Mutations in a minibinder against a DUF6292 domain-containing protein

The target was a DUF6292 domain-containing protein from Micromonosporaceae, possibly just one domain of it, with the sequence: MTTMEDLYPDGHGYHDAHGPYIDAVAKALDEAGFKTDISWSDPNDPRDGWIGFDMEQQPHRNGEPVWSYDEVGIGWSENRGWHLLCIDDRNGRDSRYVFELAIARLASPETVANAVAEQAGIDAHVASDDYPDVDFPEHTFEDDDIPFDQALAQYREPA

The starting design was a 65-residue minibinder: SIEVPPLPDGDPPATRAWLRENGYEPLISIFGVDDEGRPFYLFLIASKEDPDELLVVRAPSSERR

In silico complex, binder last:
């Protein structure tokens, strides 16, 4: 039986393990036309990541940008999954909106990109992938949830 | 703006610990920059009393990322 120590000897690599997953999602969004400005994964508990869109290269609908906010991006938490955030913090506007995406905790990059396109109200050209949508609805960072971390490891494989 | 008690000055780990002690689960950290080039952090958090209540709160940071 695989243990967390087997996956992460002395804890090494645990807080980096979600990085390749965040990167795969960012790549899928970029290729689908949601050009990313910045992405990262954080070594937090719970582990999290962020993908910020390049608002100057955002897609258009009916000749208009799909979003009218200063910043739009998606964030991932291992505890709660993917959320779209729309931020107008400049010059005292101080408006922030969060939309939880109704997709699996470890949704495939294809599934995440499709969910973003649906929220944006556009038909995006989302590349098919072979990653499964793996839902872990009761997972928290405090659990020794070996299948969760094995699913993350799929993204460390060469393309 | 969202009505959450003022976040402490400090690094994101300290802010996360404070949020947990004050009834919130920190989910996502986001680095931002205002129109004058000043850095700040946003945190997506969930209320422990009502986990469906999601909030985005702001704290300044000059030293991260």
């Amino acid at each position: 039986m695989t243990t967390m120590e087997d996956l992460y000897p002395d804890g090494h690599g645990y807080h980096d393990a979600h990085g390749p997953y965040i990167d795969a999602v960012a790549k899928a969004l970029d290729e689908a036309g949601f050009k990313t400005d910045i992405s990262w994964s954080d070594p937090n508990d719970p582990r999290d990541g962020w993908i910020g869109f390049d608002m100057e290269q955002q897609p258009h609908r009916n000749g208009e940008p799909v979003w009218s906010y200063d910043e739009v991006g998606i964030g991932w938490s291992e505890n709660r999954g993917w959320h779209l955030l729309c931020i107008d913090d400049r010059n005292g506007r101080d408006s922030r909106y969060v939309f939880e995406l109704a997709i699996a905790r470890l949704a495939s990059p294809e599934t995440v990109a499709n969910a973003v396109a649906e929220q944006a109200g556009i038909d995006a050209h989302v590349a098919s992938d072979d990653y499964p949508d793996v839902d872990f609805p009761e997972h928290t960072f405090e659990d020794d949830d070996i299948p969760f971390d094995q699913a993350l490891a799929q993204y460390r494989e060469p393309a | 703006s969202i009505e959450v008690p003022p976040l402490p000055d400090g690094d994101p780990p300290a802010t996360r610990a404070w949020l947990r002690e004050n009834g919130y689960e920190p989910l996502i950290s986001i680095f931002g920059v205002d129109d004058e080039g000043r850095p700040f952090y946003l945190f997506l958090i969930a209320s422990k009393e009502d986990p469906d209540e999601l909030l985005v709160v702001r704290a300044p940071s000059s030293e991260r990322r």

The site lay mostly on the target's strands, where aromatic and aliphatic residues (W40, W50, H83, L85, I87, V98) mixed with polar and charged ones (D42, D48, S77, R80, R96). Target loops added N44, D45, N79 and R90. The binder met this surface with three strands, a helix and adjoining loops. All structures and effects described here were predicted by a structural model and, though plausible, were not checked by experiment. Each mutant was made from, and compared with, the working design, the best one up to that point.

The first mutation, S1F, replaced the binder's N-terminal serine, which had no lasting contact with the target. The mutant ranked about the same and was not kept. The phenylalanine found no partner either, although binder R58 now rested against target G92.

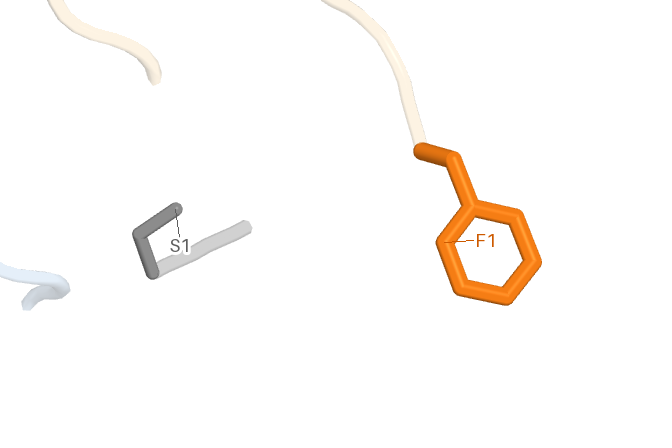
S1F, with the old binder overlaid on the new pose, the old side chain gray and the new one orange; target residues, blue in close-ups, are too distant to appear. Only one of the repeated predictions is pictured each time, with dashes for its possible hydrogen bonds; the discussion ignores those that don't recur across predictions.

R20F+L42M changed a helix arginine that hydrogen-bonded to the backbone of target D45 and a second-strand leucine that lay against target I87 and R96. The predicted effect was negative, and the pair was dropped. F20 made no stable contact, and M42 kept only I87. A phenyl ring cannot donate arginine's hydrogen bond, but either mutation could have contributed.

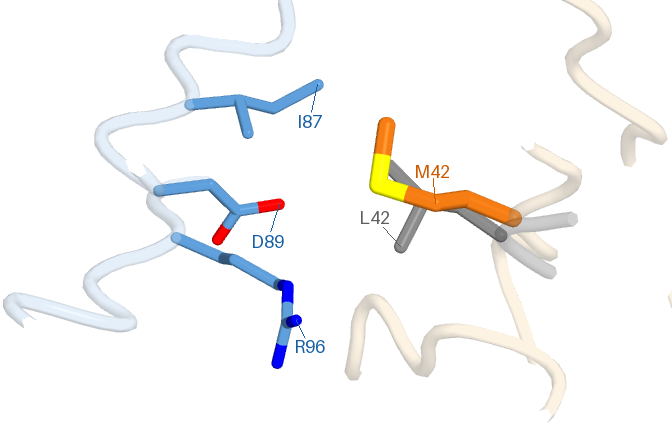
L42M beside target I87, D89 and R96.

R20F+L27N combined the same helix mutation with a change to a first-strand leuine that leaned on target R80. This mutant ranked lower and was discarded. N27 stayed against R80 and hydrogen-bonded to target S77, while the bond to D45 was again absent. R20F was a plausible common cause of both setbacks, though it was never tested alone.

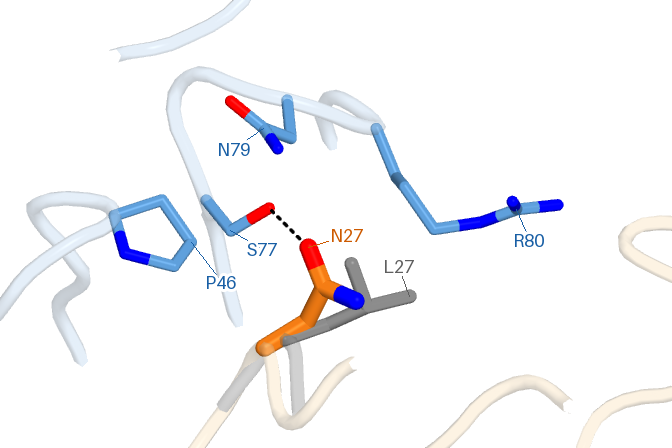
L27N among target P46, S77, N79 and R80.

E25P+D35P put prolines in place of a first-strand glutamate, hydrogen-bonded to target N79, and a loop aspartate, salt-bridged to target R90. The mutant was expected to be a much weaker binder and was rejected. It could not be placed reliably on the target. Proline removes the carboxylate and restricts the backbone, so lost polar contacts, a distorted fold or both may have been responsible.

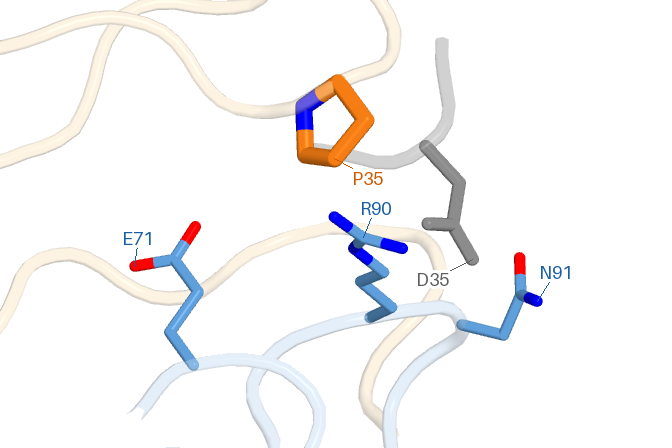
D35P, overlaid on the earlier pose, near target E71, R90 and N91.

In L44R+R65F, the second-strand leucine had sat against target H83 and V98, whereas the terminal arginine had no regular partner. The pair was predicted to diminish binding greatly and was not retained. No dependable binding arrangement emerged. A charge forced into a largely nonpolar contact at position 44 seemed the likelier cause, although the mutations were not separated.

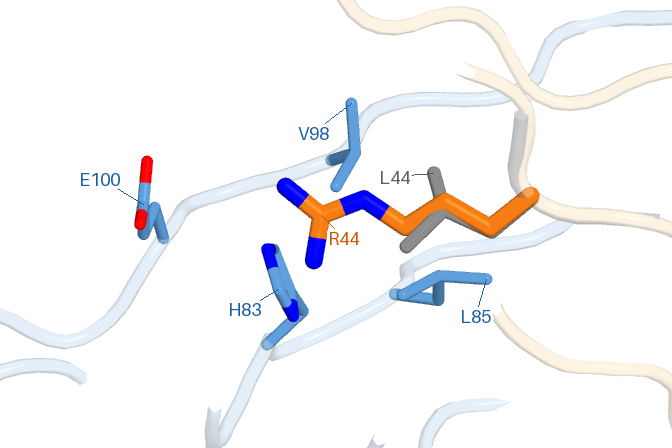
L44R, overlaid on the earlier pose, with target H83, L85, V98 and E100.

L27F+L42Q replaced the leucine touching target R80 and the one touching target I87 and R96. The predicted effect was neutral, so the starting sequence remained the working design. F27 spread across target S77, R80 and H83 and made a backbone hydrogen bond to S77, while Q42 hydrogen-bonded to R96. Binder E25 lost target N79 and binder V56 lost target L85, so gains and losses may have cancelled.

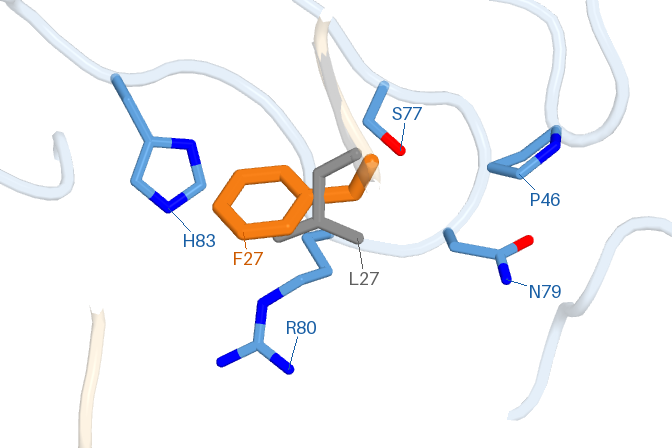
L27F with target S77, N79, R80 and H83.

I30Y enlarged a first-strand isoleucine that rested on target W50. The mutant ranked far lower and was set aside. The tyrosine still touched W50 and also reached target I87, and binder V33 and R58 gained hydrogen bonds to target R90, so the contacts did not explain the result. Possibly the larger, polar-tipped ring fitted this hydrophobic patch poorly.

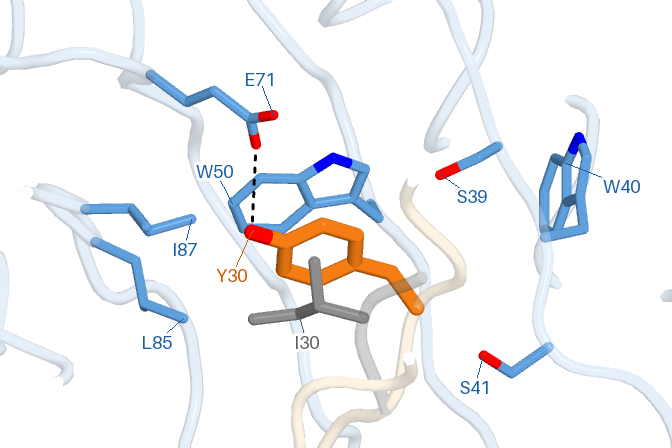
I30Y among target W40, W50, E71, L85 and I87.

D52S removed the charge from a binder loop residue with no persistent target contact. It was predicted to boost binding, and the mutant became the working design. S52 only grazed target R80, but binder L27 gained a backbone hydrogen bond to target S77, and binder S29 gained hydrogen bonds to target N44 and D48. The benefit was probably indirect, through better seating of the first strand.

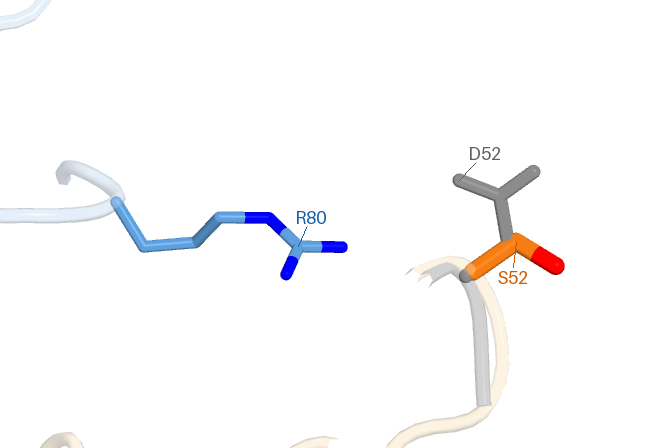
D52S next to target R80.

D11T+P12N altered the binder where a loop entered the helix, at residues that had not engaged the target steadily. The mutant ranked higher, and both mutations were carried forward. N12 lay against target N44 and hydrogen-bonded to it and to target D42, while T11 stayed free. Binder S29 shifted its side-chain bonding to D42. The new amide plausibly suited this polar edge, though removing D11's charge may also have helped.

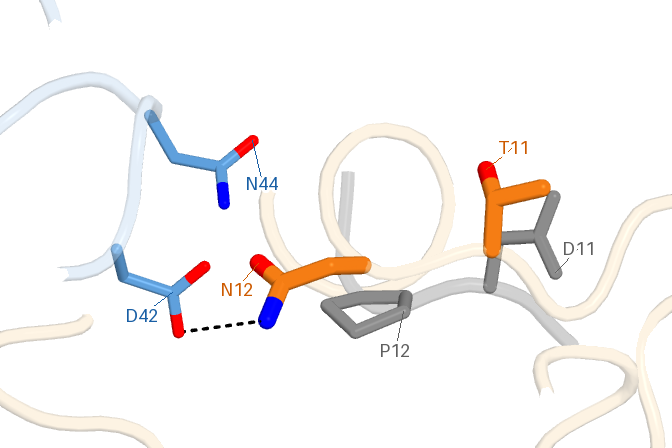
P12N and D11T with target D42 and N44.

S29G+R58K changed a serine bonded to target D42 and, through its backbone, to D48, along with a third-strand arginine then bonded to the backbone of target R90. The predicted effect was strongly negative, and neither was kept. G29 retained only the backbone bond, K58 merely brushed target R96, and binder F31 lost target W40 and R90. Glycine may have loosened the strand, and lysine may have lacked arginine's hydrogen-bonding reach.

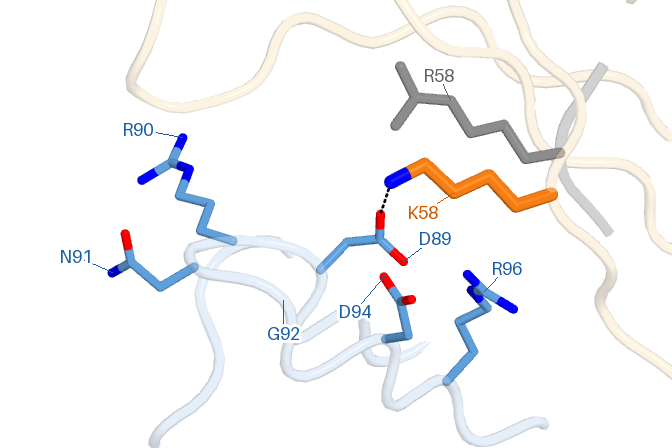
R58K near target R90, N91, G92 and R96.

E49A trimmed a binder loop glutamate that had no stable partner on the target. Predicted binding was essentially unchanged, and the working design stood. The alanine was likewise unengaged, suggesting that this side chain mattered little, although binder I30 picked up target W40.

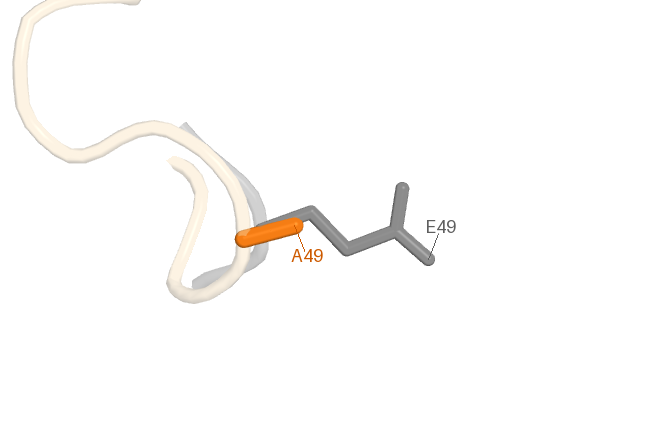
E49A, with no target residue near enough to draw.

L27Q+L44D exchanged the leucine contacting target S77 and R80 and the one contacting target H83 and V98. A much weaker binder was expected, and the mutant was abandoned. Its position on the target was uncertain. Since both charges tried at position 44 accompanied large losses, that site probably needed a nonpolar side chain, though Q27 may have shared the blame.

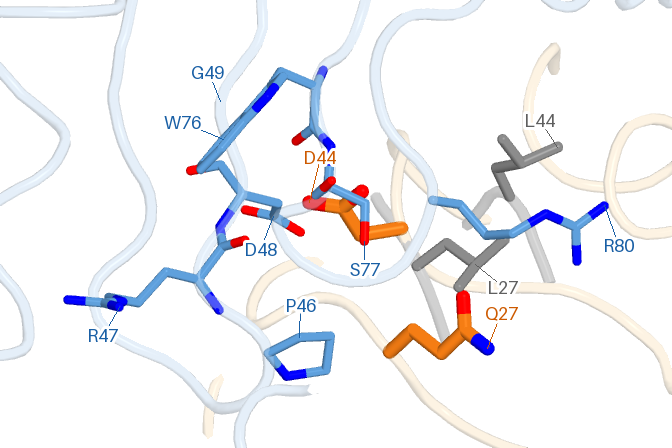
L27Q and L44D, overlaid on the earlier pose, with target P46, D48, W76, S77 and R80.

N12S shortened the helix asparagine that bonded to target D42 and N44. This single mutation ranked far lower and was not adopted. The model found no convincing placement for the mutant. Serine may have been too short to span those partners, but the earlier proline had allowed docking without them, so the size of the loss remained unexplained.

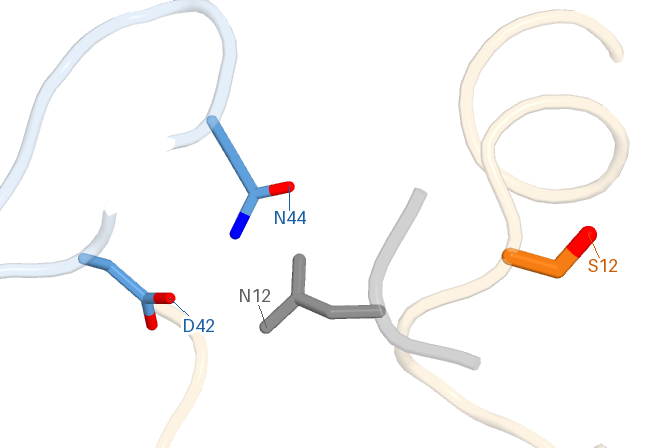
N12S, overlaid on the earlier pose, beside target D42 and N44.

R38D reversed the charge of a second-strand residue that made no sustained target contact. The ranking hardly moved, and R38 was retained. The aspartate also stayed clear of the target, which probably explained the tolerance.

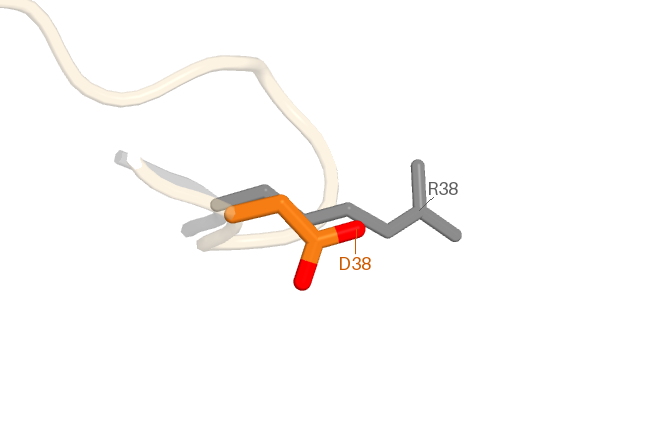
R38D, with no target residue within drawing distance.

T15L+G32N changed a helix threonine without a regular target partner and a first-strand glycine that skimmed target R90. The predicted effect was positive, and this became the working design. L15 stayed off the target, and N32 only lightly touched target E71 and R90. Nearby, binder D34 and D35 settled against target N91 and D35 regained its salt bridge to R90, while binder N12 lost target N44 and binder S29 lost target D42. A firmer strand or a more stable helix could have favored this shift, but neither mutation was isolated.

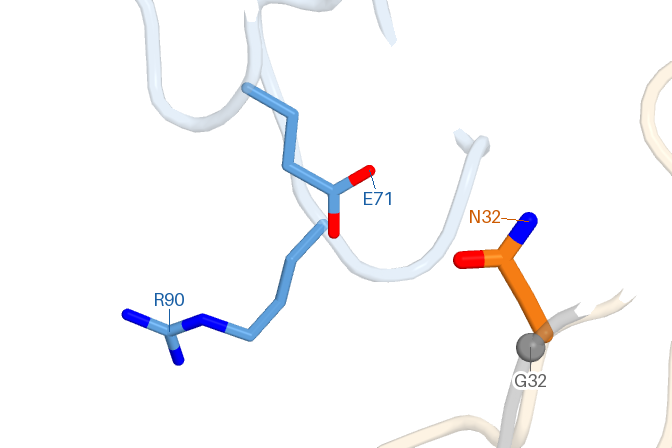
G32N with target E71 and R90.

R16E+V57A replaced a helix arginine that touched target N44, bonded to the D45 backbone and salt-bridged to D48, plus a third-strand valine in marginal contact with target R96. The pair was predicted to diminish binding and was not kept. E16 hydrogen-bonded to N44 but placed its negative charge near D48, and A57 had no stable contact. Binder L54 and V56 lost target V98 and L85, respectively. Repulsion was a likely cause, perhaps alongside looser third-strand packing.

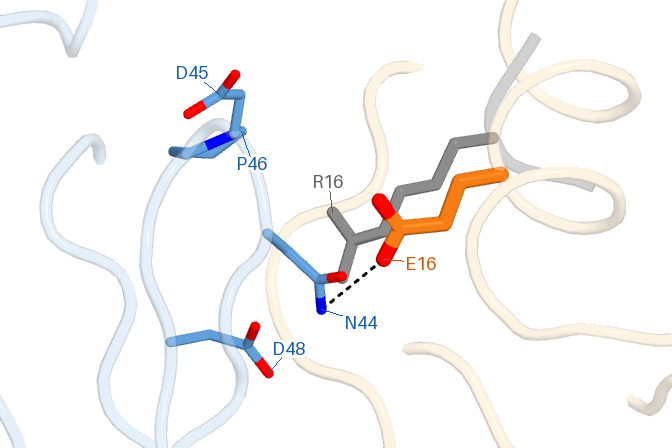
R16E among target N44, D45, P46 and D48.

The best design overall carried D11T+P12N+T15L+G32N+D52S and ranked far higher than the start, with a confidently predicted interface. Its sequence was: SIEVPPLPDGTNPALRAWLRENGYEPLISIFNVDDEGRPFYLFLIASKEDPSELLVVRAPSSERR

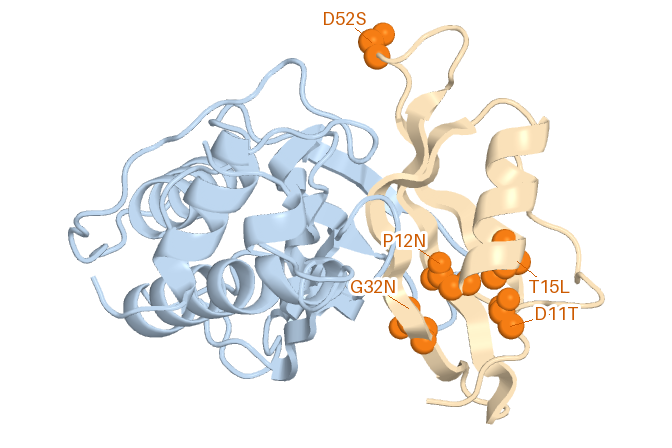
The final complex, with the target pale blue, the binder pale orange and side chains that differ from the start as orange spheres.

Overall, the predictions favored a nonpolar center on the binder's strands: I28 on target G75, W76 and S77, I30 on W40 and W50, L42 on I87, L44 on H83 and V98, and L54 and V56 around V98. Polar groups surrounded it. Binder R16 and R20 met the target's D45 backbone, with R16 also pairing with D48, while binder E25 bonded to N79, S29 to N44 and D48, D35 to R90 and N91, and R58 to the N91 backbone. Binder L27 lay on target R80, and phenylalanine there was tolerated together with glutamine at 42.

The predictions also favored serine over aspartate at binder position 52, asparagine over serine at 12, and the pairs T11 with N12 and L15 with N32, although none of these was a main contact in the final complex. They argued against tyrosine at 30 and, with the caution due to paired mutations, against a charge at 44, an acid at 16, phenylalanine at 20, prolines at 25 and 35, and glycine at 29 with lysine at 58.